Side-chain swaps in a minibinder against an ABM domain-containing protein

An arginine, long and positively charged, projects from a helix of the target, an ABM domain-containing protein. It shares the binding site with other basic residues and a group of nonpolar side chains. The binder is a 76-residue minibinder that meets this surface with two helices. Every structure and binding outcome here is computed, and none is measured.

Target sequence: MYVTMNRFKIKPEFADAYIQVWKDAGVRTKDVDGFLEFKFFRLDSKEEGYVLFSSYAVWENKEKFLAWTKSEHFRKSHATGVANREMYVEHPHLECFDVLF

Starting binder sequence: SVDDEFLRKFKAILRWYFDAIDKLNKMIREAMKDAEDPKNKRKIKELRKKIAEVMKEFFKKMDALKAEHERKKAAQ

The two are predicted to dock like this:
């Protein structure tokens, strides 16, 4: 298994709206080959100047995740421009993890 | 590794893309404050064209990275 997490630093005034953006979008990758699971988290502590959210995605293996980044599905997800960018303090930060046990 | 190099370059391309789009969208939002002004209508049109150019460059960079990764994987 392979885990990817994307970190989103959101301006505090947009935190509730940002949760709704994700609820409305749903799990966009649910039908992607090798995708297993999705969760959406908010950090349970107060940070100065932002609220931290994280996506959590589980893939069968690293190769399936890399194949998705090269796919038409990924391109379509990034072809519509950058909606809601005013909500972000900074760019999303992607982290990728091997599952050890 | 070849996959680690891919991920590093992939993340760099994404950060470049988001930064370029954020700058252009900020300029559009400023022009939208008086969207009925013909000067602002023209500026918005020009900025949307620039967004399309940035998106095209993003896909070009992603295609190049994909090809590089496939070549290096085949050489392993």

At the start, that arginine, target R85, forms a salt bridge with binder D22. The binder's first helix also lays F6, L7 and F10 across target L66, F74, L94 and C96, while its second helix meets target K70, R75 and A79. All swaps are in the binder, and each mutant is compared with the parent sequence, meaning the best design up to that point.

1. Which way does the predicted affinity move with M55R and M62R? Result: Sharply downward. In the parent's second helix, M55 rests on target A79 and M62 grazes target T69. The mutant cannot be placed on the target with confidence. Two new positive charges may suit this basic surface poorly, but their effects cannot be separated. Both swaps are dropped.

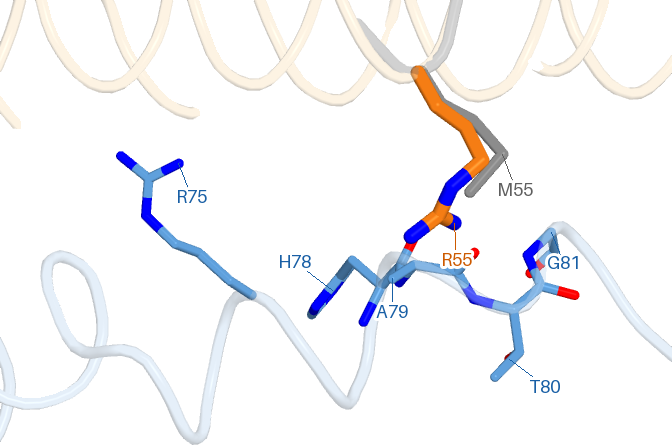
M55R laid onto the parent's pose, with the old side chain in gray, the new one in orange, and target R75, H78, A79, T80 and G81 in blue. Dashes in these pictures mark polar contacts in a single prediction; the text goes by what most predictions agree on, which may be fewer bonds.

2. Is the mutant with D3L and D19N predicted to be the better binder? Result: No, predicted far worse. In the parent's first helix, D3 lies against target L66 and D19 brushes target H91. The mutant has no reliable binding arrangement. Losing two negative charges may reduce attraction to the basic site. The parent stays.

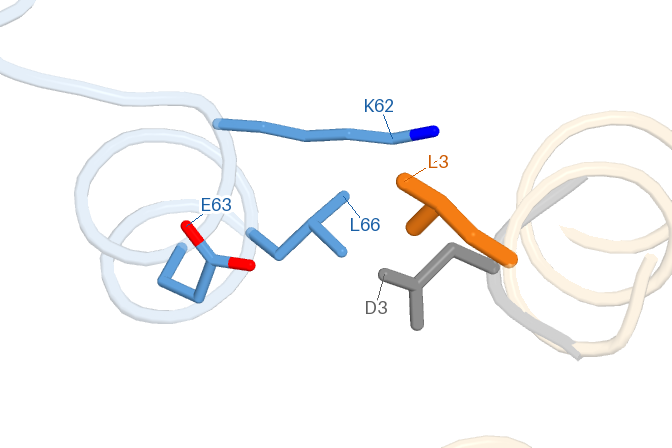
D3L laid onto the parent's pose, beside target K62, E63 and L66.

3. Are F6Y and M55Y predicted to improve on the parent sequence? Result: Yes, an improvement. Y6 keeps the phenylalanine's contacts with target L66 and K70 and adds a hydrogen bond to target T69. Position 55 trades target A79 for G81, hydrogen bonding to its backbone. Tyrosine offers both a ring and a hydroxyl, so either swap could be helping. Both are carried forward.

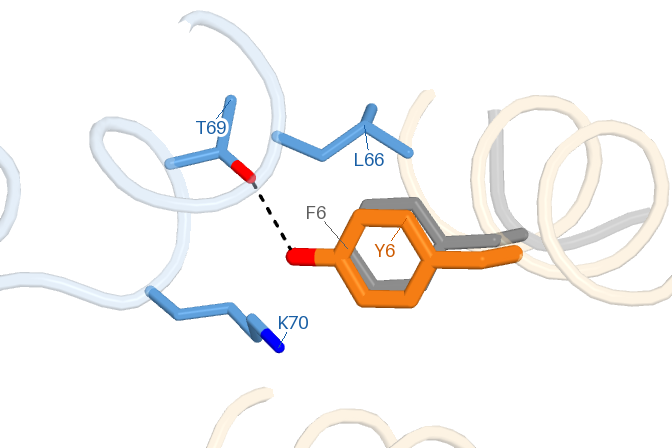
F6Y with target L66, T69 and K70.

4. In which direction does D3E move the predicted affinity? Result: Downward. Near the start of the first helix, E3 touches target L66 as D3 does, with the same charge on a longer side chain. Elsewhere, binder K73 comes close to target K70, a possible repulsion, but the contacts at position 3 do not explain the loss. D3 stays.

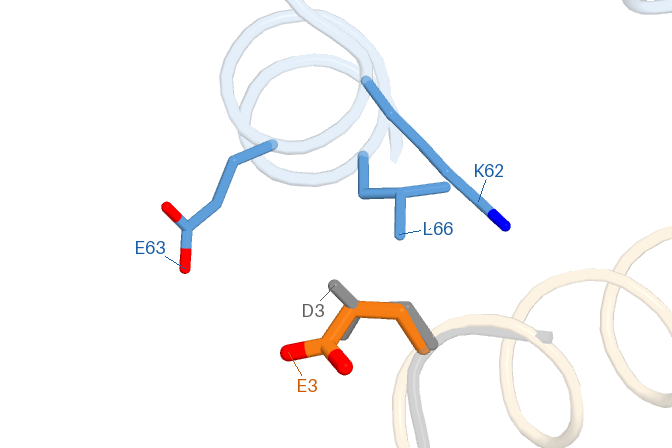
D3E with target K62, E63 and L66.

5. Do M27K and F59Y give a better predicted binder? Result: Yes, predicted better. Position 27 makes no lasting target contact in either form. On the second helix, the ring at 59 stays against target R75 and exchanges A79 for E72. Binder D3, L14 and F18 gain contacts with target K62, F74 and R85 respectively, while binder D22 loses its salt bridge. F59Y seems the likelier contributor, though it is not tested alone. Both swaps are kept.

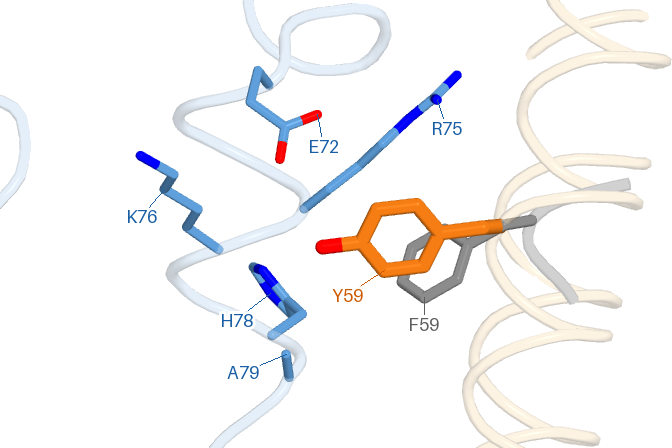
F59Y among target E72, R75, K76, H78 and A79.

6. Is the mutant with F18W and K66Y expected to improve on its parent? Result: No, roughly equal. Like F18, W18 lies against target R85 and the loop residues Y88, E90, H91 and P92. On the second helix, Y66 keeps the contact with target K70, adds T69 and R75, and hydrogen bonds to the T69 backbone. Binder R29 loses a salt bridge with target E86, perhaps offsetting those gains. Neither swap is kept.

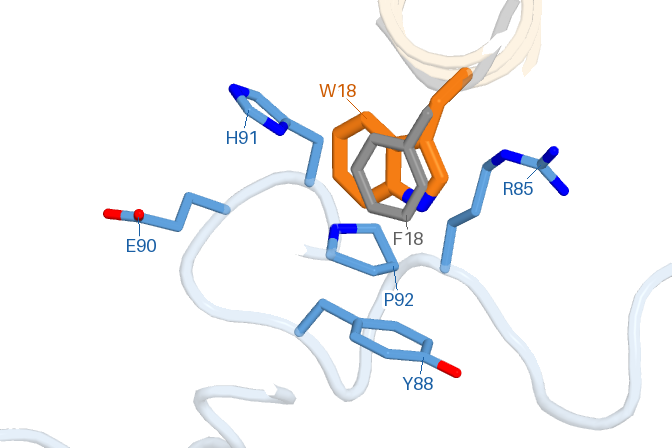
F18W with target R85, Y88, E90, H91 and P92.

7. Where does the predicted affinity go with Y17E? Result: Upward. On the first helix, Y17 hydrogen bonds to the backbone of target H78. E17 both touches and hydrogen bonds to that histidine, and it forms a salt bridge with target R85. A carboxylate serving both partners probably explains the gain, which comes even as binder D3 and L14 lose their contacts with target K62 and F74. E17 joins the parent sequence.

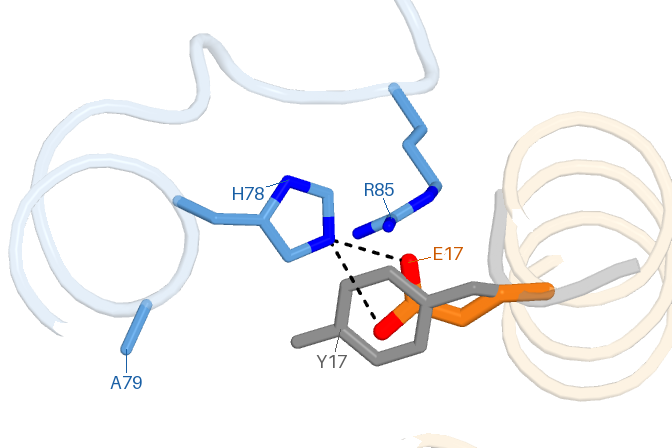
Y17E with target H78, A79 and R85.

8. Is the mutant with D22W and Y55Q predicted to bind better? Result: No, predicted comparable. In this parent, D22 and Y55 only skim target R85. W22 settles against that arginine, while Q55 has no regular partner. Either the two changes cancel or neither matters much. The parent is unchanged.

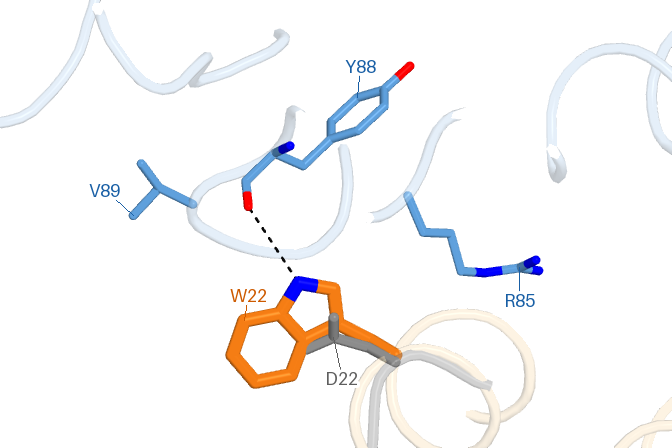
D22W with target R85, Y88 and V89.

9. Is Y55D predicted to be an improvement on the parent sequence? Result: No, roughly equal. The tyrosine's glancing contact with target R85 disappears, and the aspartate finds nothing steady to replace it. This single swap suggests that position 55 contributes little in the current parent. Y55 stays.

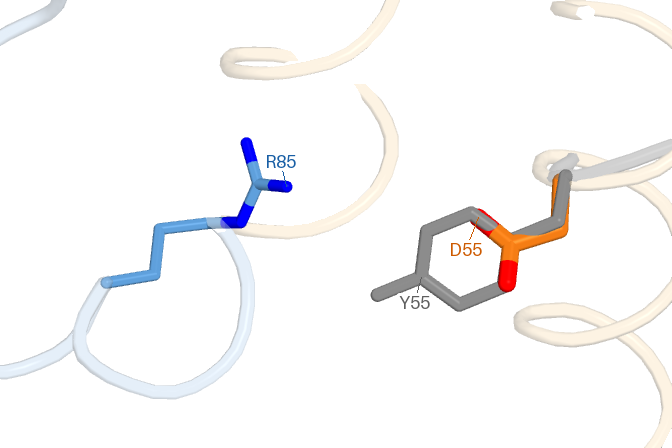
Y55D with target R85.

10. Which way does E17K shift the predicted affinity? Result: Downward. The glutamate's hydrogen bond to target H78 and salt bridge with target R85 are lost, and the lysine puts a positive charge near that arginine. The reversal supports the inference that charge matters at this position. E17 is retained.

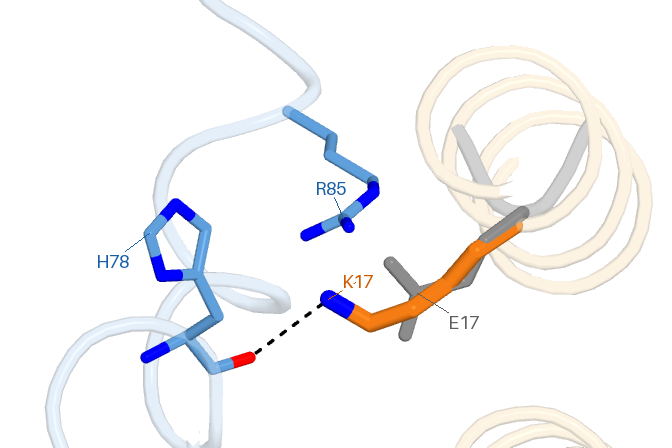
E17K with target H78 and R85.

11. Do E17L and F58S make the better predicted binder? Result: No, predicted worse. Leucine cannot form the glutamate's polar bonds and only grazes target R85. On the second helix, F58 leans on target H78, whereas the small serine makes no stable contact. The histidine thus loses two partners, and binder F10 also leaves target L94. Either swap could contribute to the decline, and both are dropped.

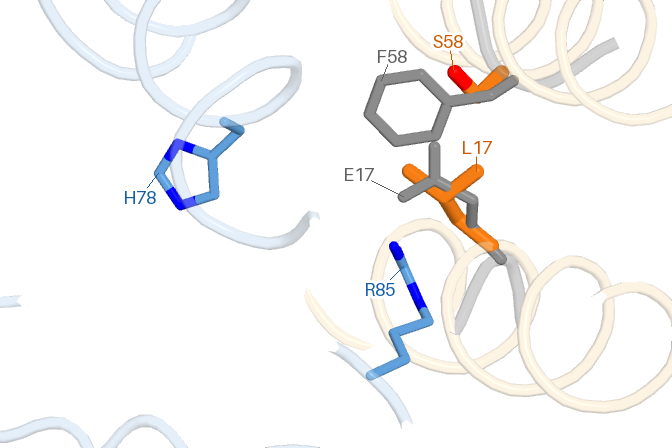
E17L and F58S with target H78 and R85.

12. Is L7P expected to improve on the parent sequence? Result: No, a large step backward. L7 sits against target C96, while P7 meets target L66 instead. Binder D3 shifts from target L66 to K62, and binder K11 loses its hydrogen bond to the backbone of target L94. Proline lacks the amide hydrogen that helices rely on, so it may distort this stretch of the first helix. L7 stays.

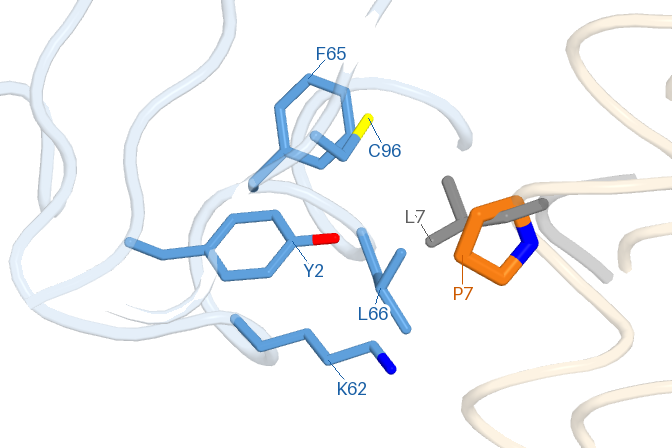
L7P among target Y2, K62, F65, L66 and C96.

13. How does the predicted affinity move with R15W? Result: It stays about level. On the first helix, R15 touches target H91. W15 keeps that contact and hydrogen bonds to both H91 and the backbone of target P92. Meanwhile binder F10 and R29 part from target L94 and E86, so local gains may be balanced by losses elsewhere. The swap is not kept.

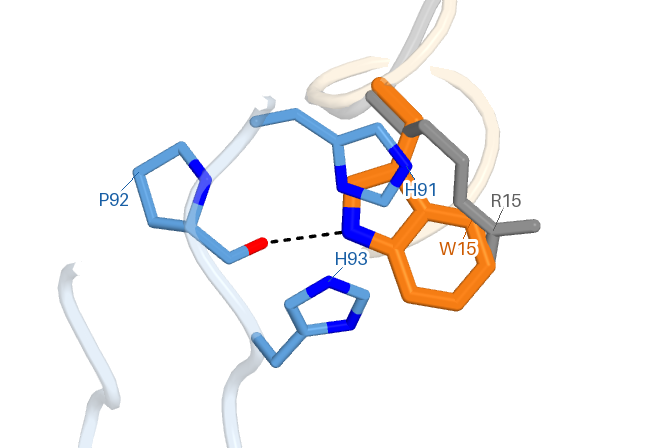
R15W with target H91, P92 and H93.

14. Is the mutant with E17P and R48K the better binder in prediction? Result: No, predicted far worse. P17 gives up the glutamate's hydrogen bond and salt bridge and only brushes target H78 and V82. Position 48, on the second helix, has no lasting target contact in either form. The proline is the likelier cause, since it may also bend the first helix, but it is not tested alone. Both swaps are dropped.

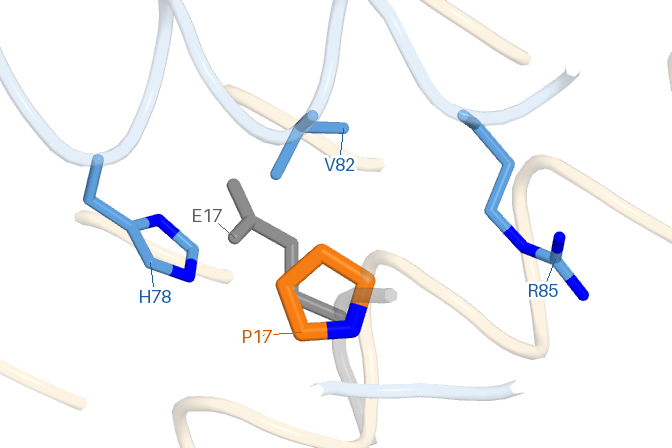
E17P with target H78, V82 and R85.

15. Is I21E predicted to improve on its parent? Result: No, roughly equal. One helical turn from position 17, E21 keeps the isoleucine's contact with target R85 and adds a salt bridge. Binder Y55 also gains a hydrogen bond to R85, while binder E17 loses its packing against target H78. A second acid may add little when the arginine already has one. I21 stays.

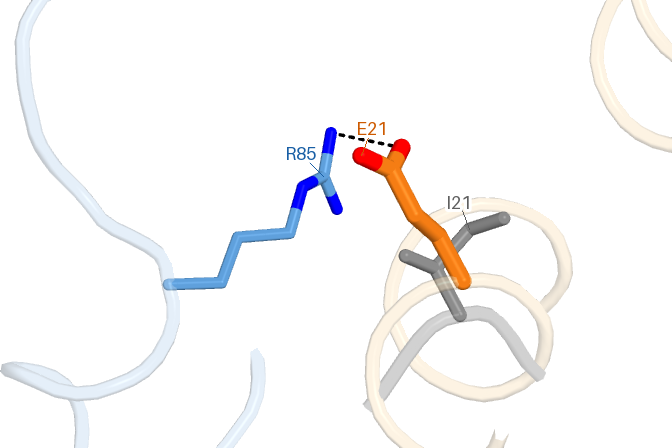
I21E with target R85.

16. Which way do R29G and K66H take the predicted affinity? Result: Nowhere much; it stays put. Glycine removes the contact between binder R29 and target E86, while H66 rests on target K70 as the lysine does. Neither original side chain appears essential, although the paired swaps could hide opposing effects. The parent is retained.

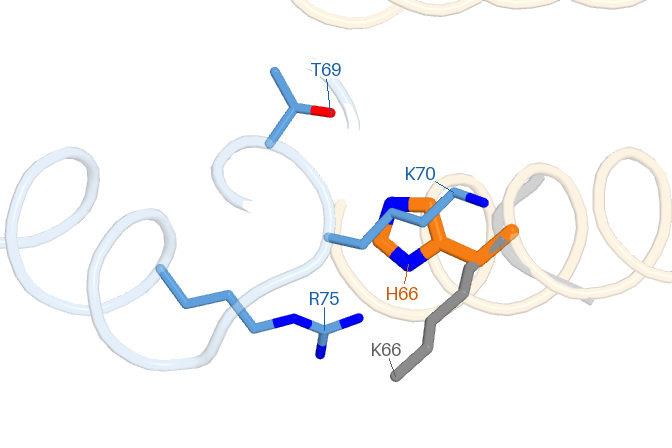
K66H with target T69, K70 and R75.

17. Is the mutant with F10L and E53L predicted to bind better? Result: No, predicted comparable. L10 keeps the phenylalanine's contacts with target T69 and F74 but no longer reaches L94. Nearby, binder L14 gains target F74 and H78, perhaps compensating for the smaller side chain. Position 53, on the second helix, has no regular target partner before or after. Neither swap is kept.

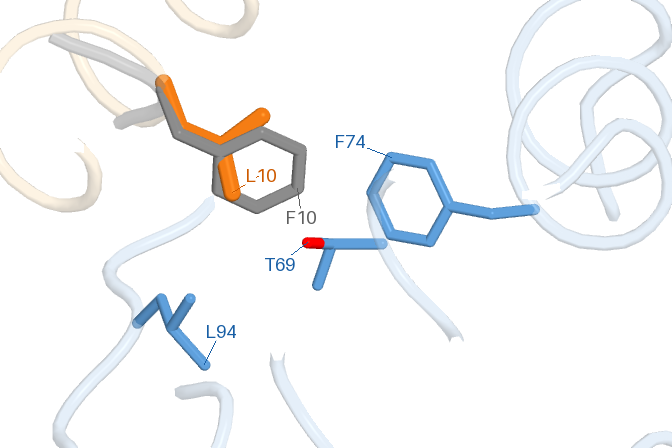
F10L with target T69, F74 and L94.

18. Are Y6M and H69L predicted to improve on the parent sequence? Result: No, a large step backward. Y6 lies against target L66 and K70 and hydrogen bonds to target T69, and methionine sustains none of this. On the second helix, binder H69 hydrogen bonds to target K70, which the leucine only skims. Both swaps loosen contact with the same patch, a plausible cause of the drop, though their shares are unknown. Both are discarded.

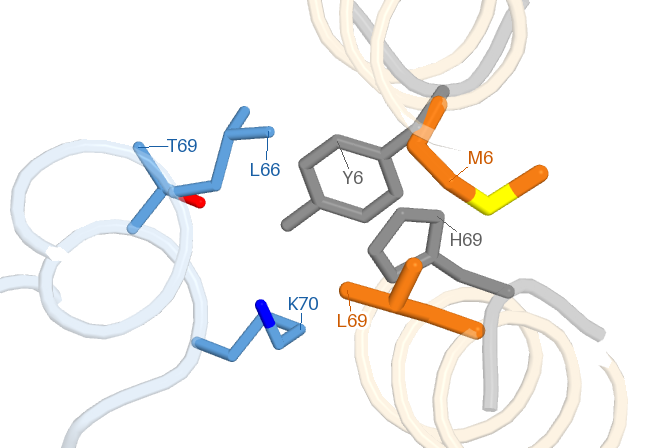
Y6M and H69L with target L66, T69 and K70.

The best design overall is mutant 7, which carries F6Y, Y17E, M27K, M55Y and F59Y. It is predicted to bind far better than the start, and its interface is modelled with confidence.

Final binder sequence: SVDDEYLRKFKAILRWEFDAIDKLNKKIREAMKDAEDPKNKRKIKELRKKIAEVYKEFYKKMDALKAEHERKKAAQ

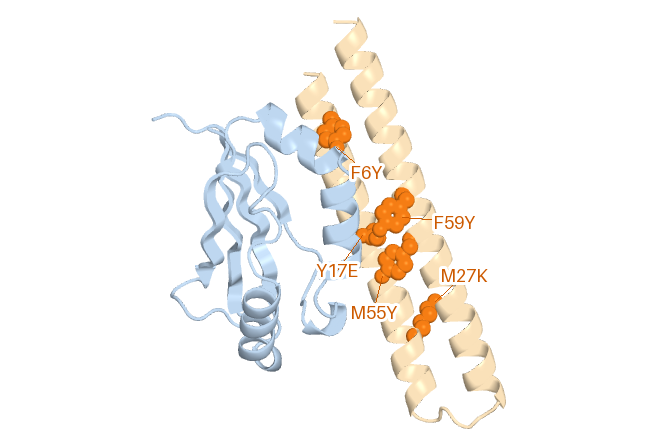
The final complex, with the target in pale blue, the binder in pale orange, and side chains that differ from the start as orange spheres.

The predictions favor a binder that combines acidic side chains facing the target's basic residues with rings lying along its surface. The clearest preference is for glutamate at binder position 17, where it engages target H78 and R85 and outranks both tyrosine and lysine. Binder D4 and D63 form further salt bridges with target K62 and R75, though neither is varied. At position 3, aspartate is favored over glutamate.

Tyrosine appears to suit binder position 6, against target L66, T69 and K70, and position 59, against target R75, although that evidence comes from paired swaps. Binder L7, F10, F18 and F58 supply nonpolar contact with target C96, F74, the loop around H91, and H78 respectively. Leucine at 10 and tryptophan at 18 are tolerated in the pairs tried, and positions 15, 21, 22, 29, 55 and 66 also accept some change without a predicted gain, even where contacts are added.

The predictions argue against proline in the first helix and a positive charge at 17. They also disfavor placing arginines at both 55 and 62, removing the acids at both 3 and 19, and stripping away the side chains that hold target H78 or K70.